A leucine on a helix of the bacterial phosphocarrier protein NPr lies at the centre of the site considered here, in a largely hydrophobic patch formed with neighbouring leucines and an isoleucine. NPr is the target, and the binder is an 89-residue minibinder that meets this patch with its first helix and its third and fourth strands.

The target sequence is: MKEIEVRVVNLRGLHARAAARLVQTANHFQSQIILVRDNMQSDAKSILGVLLLAAPQGTRLRVRVSGPDEDQAVEAIRRLFESGFEETDEGQVR

The starting binder sequence is: SQKMKVFKELADFFEELSKTPHTAKEIRDKLIEYGKKKKEDGLSIEILDDSDPLILIARNTGLDFSFDQAIEINPETGLMKLRLLSVHN

This is the structural model for those sequences.
Amino acid sequence: MKEIEVRVVNLRGLHARAAARLVQTANHFQSQIILVRDNMQSDAKSILGVLLLAAPQGTRLRVRVSGPDEDQAVEAIRRLFESGFEETDEGQVR
Amino acid sequence: SQKMKVFKELADFFEELSKTPHTAKEIRDKLIEYGKKKKEDGLSIEILDDSDPLILIARNTGLDFSFDQAIEINPETGLMKLRLLSVHN
């Protein structure tokens, strides 16, 4: 198991489009991927779960990853958060 | 908010379905009934593909976006899992 801390850096936060990119990225991996915000947890492979975190810009999340491809999964998730889900400050996808 | 309430109730609905075995037809019928029940809350559910006995594809539209999911049934257990296909604004 690996755990990292990530930060929501994009202006609109984990809204529908960003949440979809997170879920689709997570679905590439066999590992379990859990997002933790305060006392809430969500499966990163669940679009509804991710949306229910309601994580705005600036939110810090812990990401717990466990499975056969956990190293690759952790790196992919970290890079996605660091890129702001590839959104501009206006919420456009590149 | 109303949007978050709609999504929470839908998440709870899927979670309850995931606890027991179902056929694709049973899930399809339950989704149609749920969408009718929640129409006034701004939820619409459309069945996009029900031709496979183990895979159901549904569009869920709530307030300001929609998403398509595959509902895939494990043939040995009858338990479903969800896989996100697309999101539309």
């Amino acid at each position: 198991m690996k755990e990292i801390e990530v930060r929501v850096v994009n202006l609109r936060g984990l809204h529908a489009r960003a949440a979809a990119r997170l879920v689709q990225t997570a679905n590439h991996f066999q590992s379990q991927i859990i997002l933790v915000r305060d006392n809430m947890q969500s499966d990163a492979k669940s679009i509804l779960g991710v949306l229910l975190l309601a994580a705005p810009q600036g939110t810090r999340l812990r990401v717990r990853v466990s499975g056969p491809d956990e190293d690759q999964a952790v790196e992919a998730i970290r890079r996605l958060f660091e890129s702001g889900f590839e959104e501009t400050d206006e919420g456009q996808v590149r | 908010s109303q949007k978050m309430k709609v999504f929470k109730e839908l998440a709870d609905f899927f979670e309850e379905l995931s606890k027991t075995p179902h056929t694709a037809k049973e899930i399809r019928d339950k989704l149609i009934e749920y969408g009718k029940k929640k129409k006034e809350d701004g939820l619409s559910i459309e069945i996009l593909d029900d031709s496979d006995p183990l895979i159901l594809i549904a569009r869920n539209t709530g307030l300001d976006f929609s998403f398509d999911q595959a509902i895939e049934i494990n043939p040995e257990t009858g338990l479903m899992k969800l896989r996100l296909l697309s999101v539309h604004n």

All structures and binding changes described here come from computational prediction, not from laboratory measurement. In the starting model the central leucine, target L48, is surrounded by binder F7, L10, A11, F14 and F67. Each candidate carries a single edit to the template, the best design so far, and is judged against it.

The F7->M variant shows improved predicted binding. In the binder's first helix, F7 rests against target L48 and L51, and methionine keeps both contacts while also reaching L52. A flexible nonpolar chain probably follows this cluster of leucines more closely than a rigid ring can. M7 enters the template.

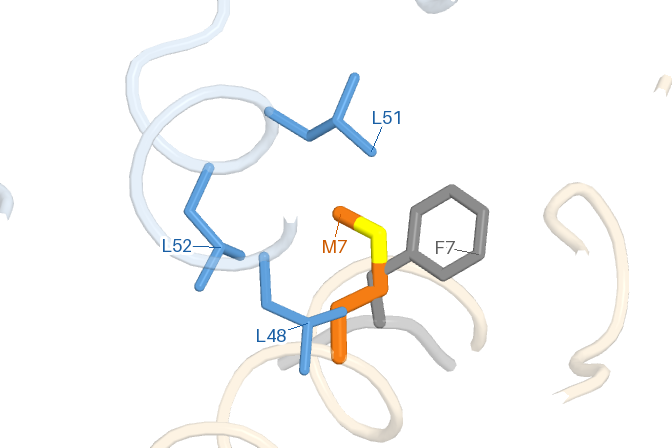
F7->M beside target L48, L51 and L52, with the old side chain in gray, the new one in orange and target residues in blue. Dashes in these pictures mark polar contacts in a single prediction; a bond that most other predictions lack is treated as absent in the text.

Checked in silico, R83->L looks like a step down. R83, on the binder's fourth strand, only grazes target N27, whereas leucine lies against target Q24 and the binder adopts a different pose. This polar edge of the site may suit a hydrophobic side chain poorly, and the template keeps R83.

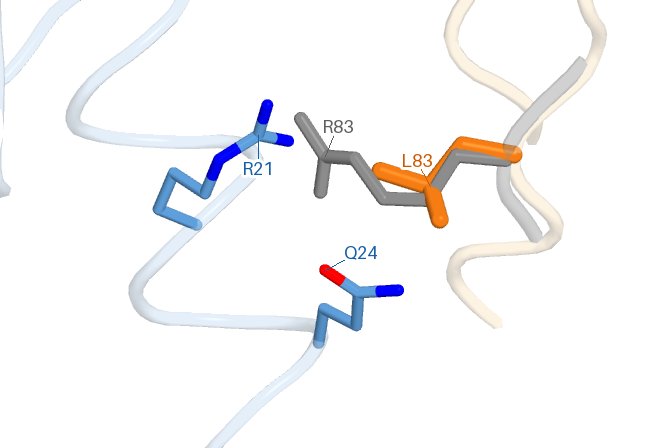
R83->L near target R21 and Q24, with the old binder laid onto the new pose.

Q69->N is predicted to be strongly unfavorable for binding. Q69, on the binder's third strand, brushes target I47, and with the amide shortened by one methylene the binder can no longer be placed reliably. So light a contact does not explain so large a loss. Q69 stays.

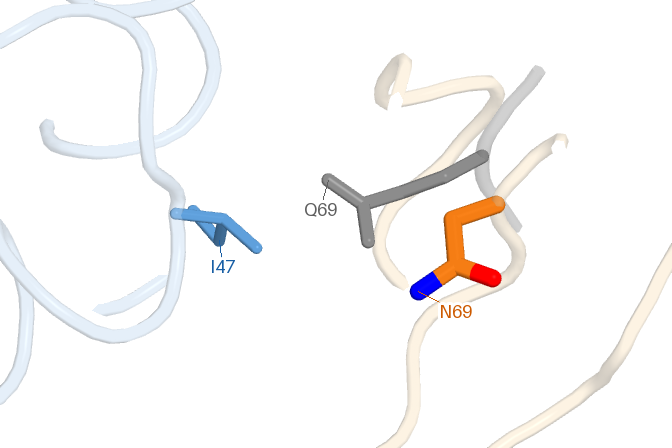
Q69->N beside target I47.

Following G62->I, the binder is expected to hold the target more tightly. Glycine on the binder's second strand has no stable contact with the target, while isoleucine just reaches target L48. That touch is slight, so the gain may also reflect the preference of β-branched residues for strands. I62 joins M7 in the template.

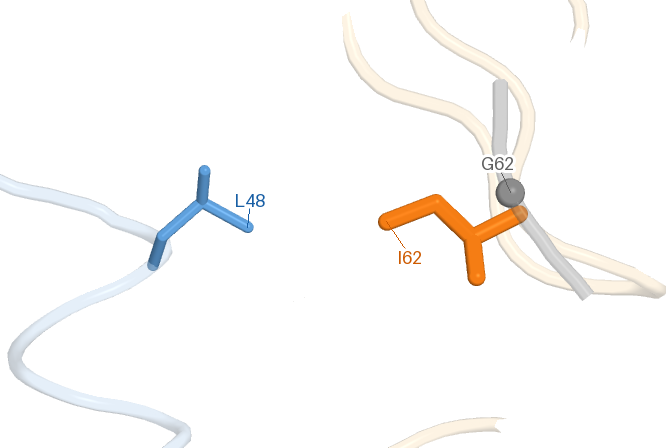
G62->I beside target L48.

The computed effect of A11->H on binding is favorable. Alanine in the binder's first helix meets only target L48, but histidine spans L48 and L52. No hydrogen bond to the target appears, which suggests that the ring helps by covering more of the leucine surface. H11 is carried forward with M7 and I62.

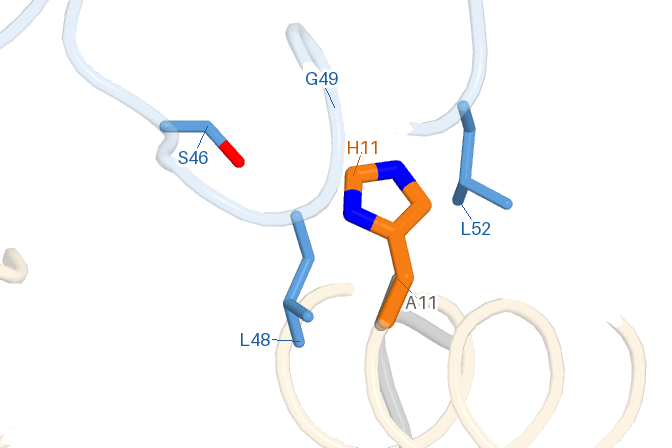
A11->H with target S46, L48, G49 and L52.

The F67->Q variant is predicted to bind far worse. From the binder's third strand, F67 presses on target I47 and L48, and with glutamine there the model finds no dependable arrangement of the complex. A polar amide presumably cannot replace the broad ring against these aliphatic side chains. The edit is dropped.

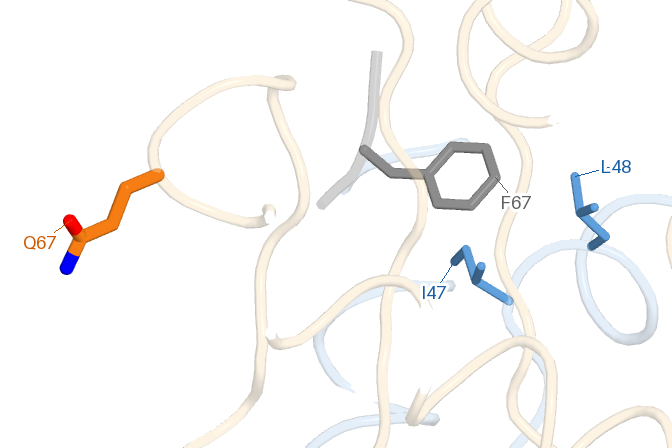
F67->Q beside target I47 and L48, with the variant laid onto the template's pose.

The M4->Y variant shows essentially unchanged binding in the model. Near the start of the binder's first helix, both side chains lean on target L52, and tyrosine adds a hydrogen bond to that residue's backbone. The bond may only repay the cost of displacing water from its partners. The template retains M4.

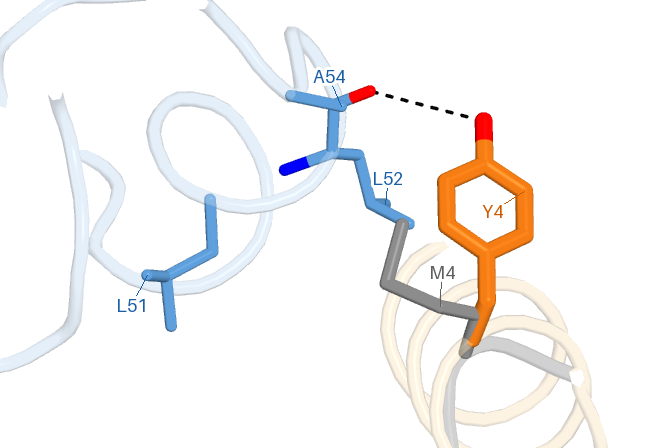
M4->Y with target L51, L52 and A54.

Assessed computationally, M7->W looks like a severe downgrade. Tryptophan still meets target L48 and L51 but gives up L52, the pose shifts, and binder L84 loses its contact with target A20. Taken with the earlier phenylalanine, this suggests that position 7 suits a slender, flexible chain better than an aromatic ring. M7 is kept.

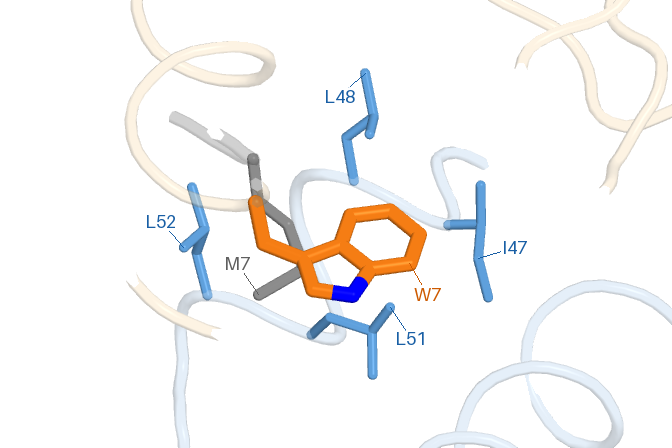
M7->W among target I47, L48, L51 and L52.

L10->W is computed to be highly unfavorable for binding. Leucine and tryptophan both contact target L48 from the binder's first helix, and binder L84 even gains a contact with target Q24. These contacts do not account for the loss, although the bulky indole may crowd its neighbours. The template keeps L10.

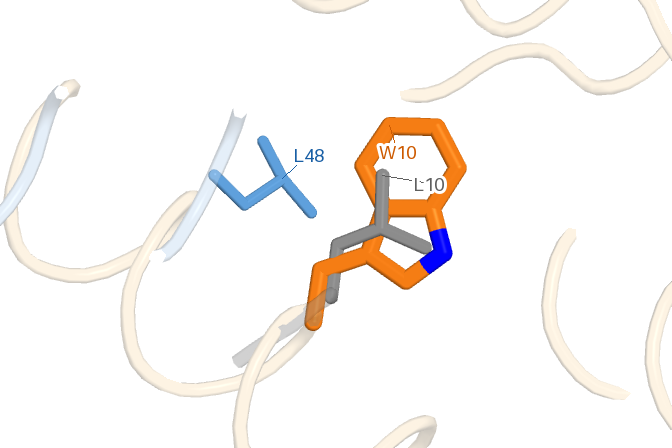
L10->W beside target L48.

After F14->S, the binder is expected to bind about as tightly as the template. F14, further along the binder's first helix, lies against target L48, whereas serine makes no lasting contact. The ring's contact therefore seems to contribute little, but with nothing gained the edit is not adopted.

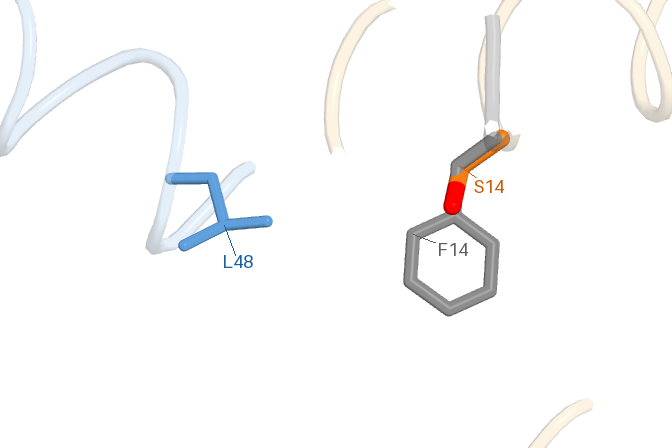
F14->S beside target L48.

The modelled effect of F14->I on binding is roughly neutral. Isoleucine, like serine, gives up the contact with target L48. Since a small polar residue and a branched hydrophobic one fare alike, binder position 14 appears permissive. F14 remains in the template.

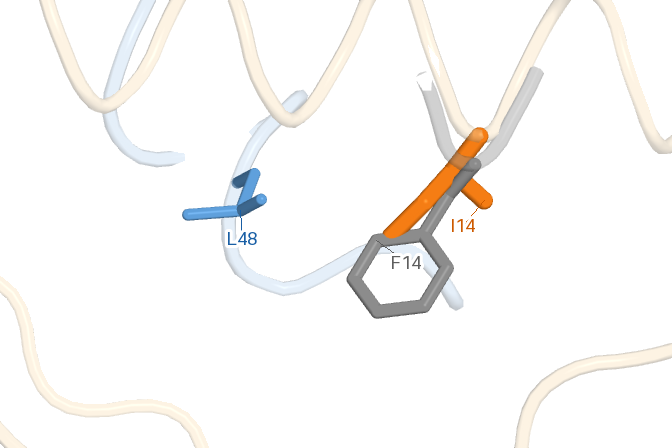
F14->I beside target L48.

The F67->I variant binds the target far worse in the prediction. Isoleucine touches target I47 and L48 just as phenylalanine does, so the identity of the partners does not explain the result. Read alongside the glutamine candidate, it implies that hydrophobicity alone is insufficient and that the ring's size or flat shape matters. Binder F67 is retained.

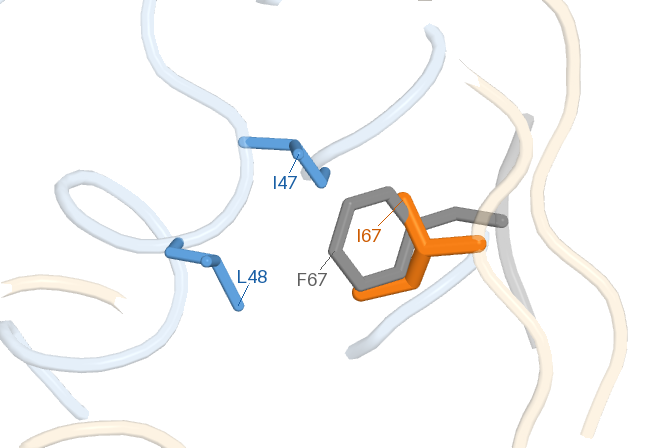
F67->I beside target I47 and L48.

The K8->L variant shows reduced predicted binding. Either residue sits against target L52 from the binder's first helix, leaving the cause unclear. Lysine may be useful because it can offer its methylenes to the leucine while keeping a charged tip in solvent. K8 stays.

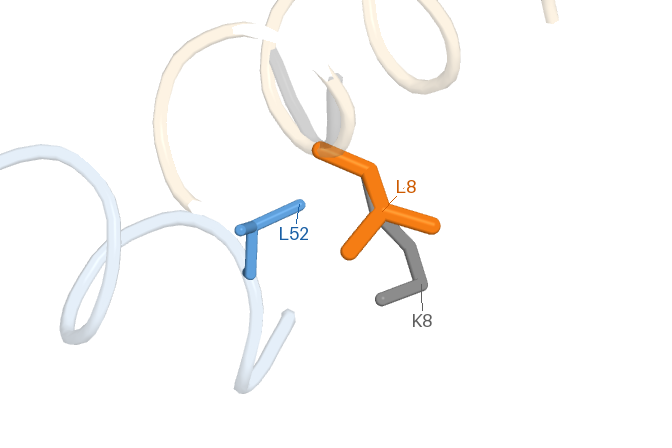
K8->L beside target L52.

In silico, L10->A looks like an even trade. Alanine only skims target L48, but binder H11 gains a contact with target G49 and binder I62 settles against L48, which may compensate. Position 10 thus seems to tolerate lost volume much better than the added bulk of tryptophan. The template is unchanged.

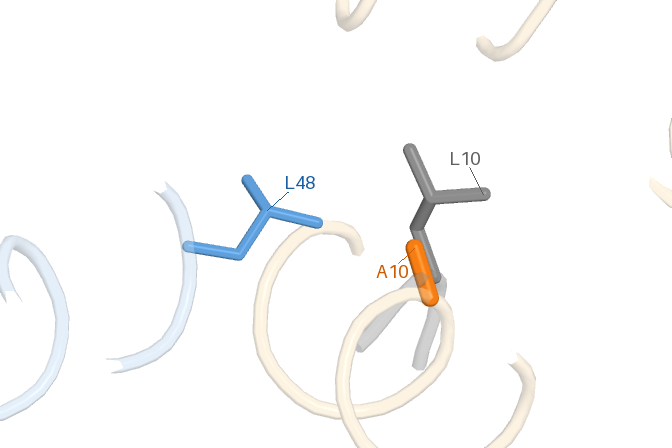
L10->A beside target L48.

L84->I is predicted to be unfavorable for binding. On the binder's fourth strand, L84 bridges target A20, V23 and I47, while its isomer keeps V23 and I47 but misses A20. Moving the branch closer to the backbone probably spoils the fit across this surface, and L84 is kept.

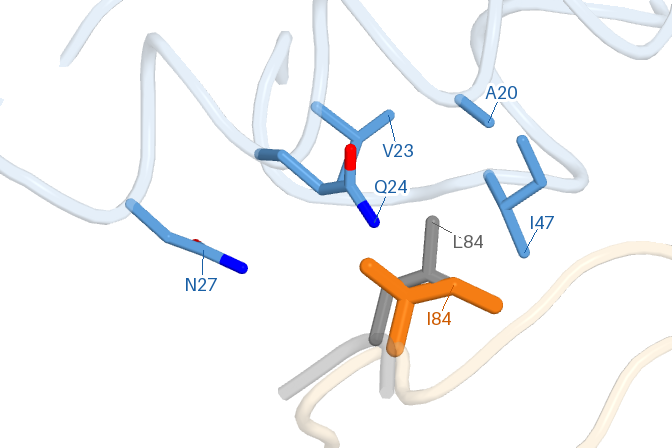
L84->I with target A20, V23, Q24, N27 and I47.

Following F65->L, the binder is expected to bind much less tightly. F65, on the binder's third strand, covers target A16 and L51, and the leucine variant yields no trustworthy docked structure. The smaller side chain, though still hydrophobic, may be unable to fill the space between those residues. F65 remains.

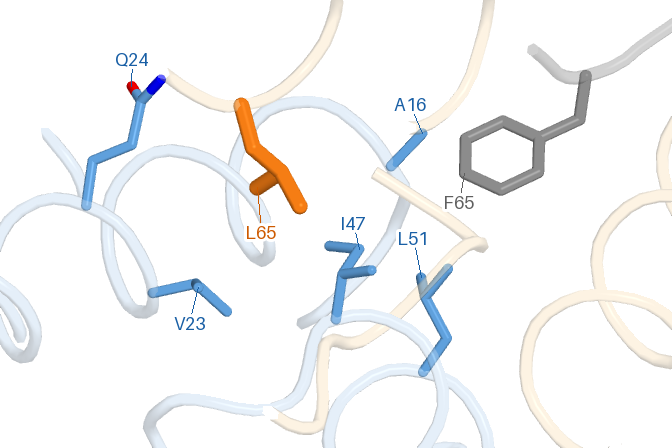
F65->L with target A16, V23, Q24, I47 and L51, the variant laid onto the template's pose.

The predicted effect of L85->H on binding is severely detrimental. L85, on the binder's fourth strand, makes only glancing contact with target Q24, yet histidine leaves the binder's placement uncertain. The contact offers little explanation, and a role for leucine in the binder's own fold is one possibility. The edit is discarded.

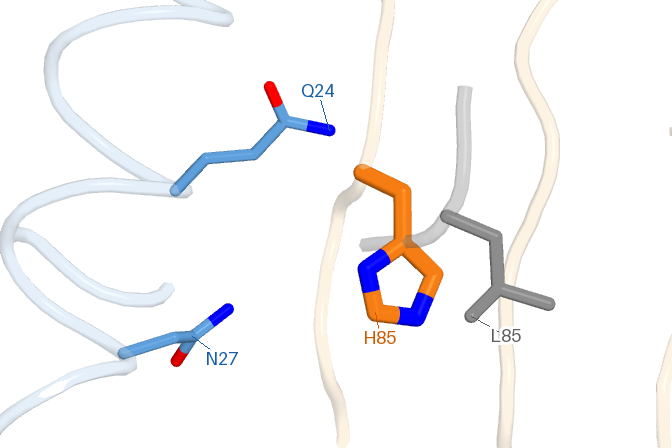
L85->H near target Q24 and N27, with the variant laid onto the template's pose.

The E15->K variant is modelled as binding far worse. E15, in the binder's first helix, has no persistent contact with the target, but with lysine no well-defined complex emerges. Direct contacts cannot explain this, although reversing the charge could disturb longer-range electrostatics or the binder's own structure. E15 is retained.

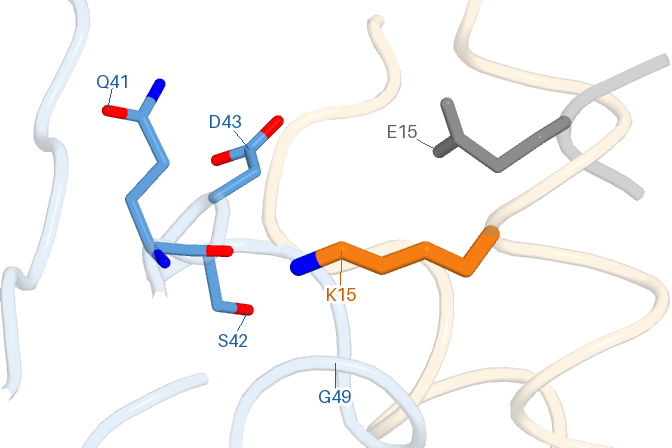
E15->K with target Q41, S42, D43 and G49, the variant laid onto the template's pose.

The best design overall combines F7->M, G62->I and A11->H. It is predicted to bind far better than the starting binder, and its interface is modelled with confidence.

Its sequence is: SQKMKVMKELHDFFEELSKTPHTAKEIRDKLIEYGKKKKEDGLSIEILDDSDPLILIARNTILDFSFDQAIEINPETGLMKLRLLSVHN

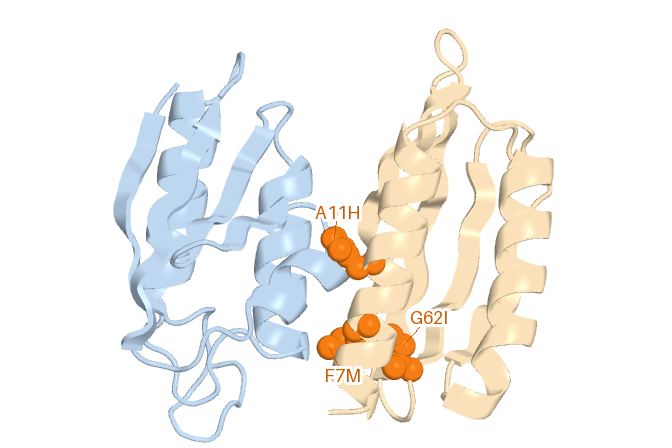
The whole final complex, with the target in pale blue, the binder in pale orange and the side chains that differ from the start as orange spheres.

The predictions favor a binder that fits closely around target I47, L48, L51 and L52. On the binder's first helix, this means a flexible methionine at position 7, histidine over alanine at 11 and lysine over leucine at 8. On its strands, it means phenylalanine at 65 and 67, isoleucine over glycine at 62, and leucine at 84, which together with V87 extends the interface over target A16, A20 and V23. Binder positions 4 and 14 tolerate the substitutions tried, and position 10 accepts alanine.

The same predictions argue against tryptophan at binder position 7 or 10, smaller non-aromatic residues at 65 or 67, and isoleucine at 84. They also favor keeping binder E15, Q69, R83 and L85, since the edit tried at each weakens computed binding even though these residues have little or no contact with the target.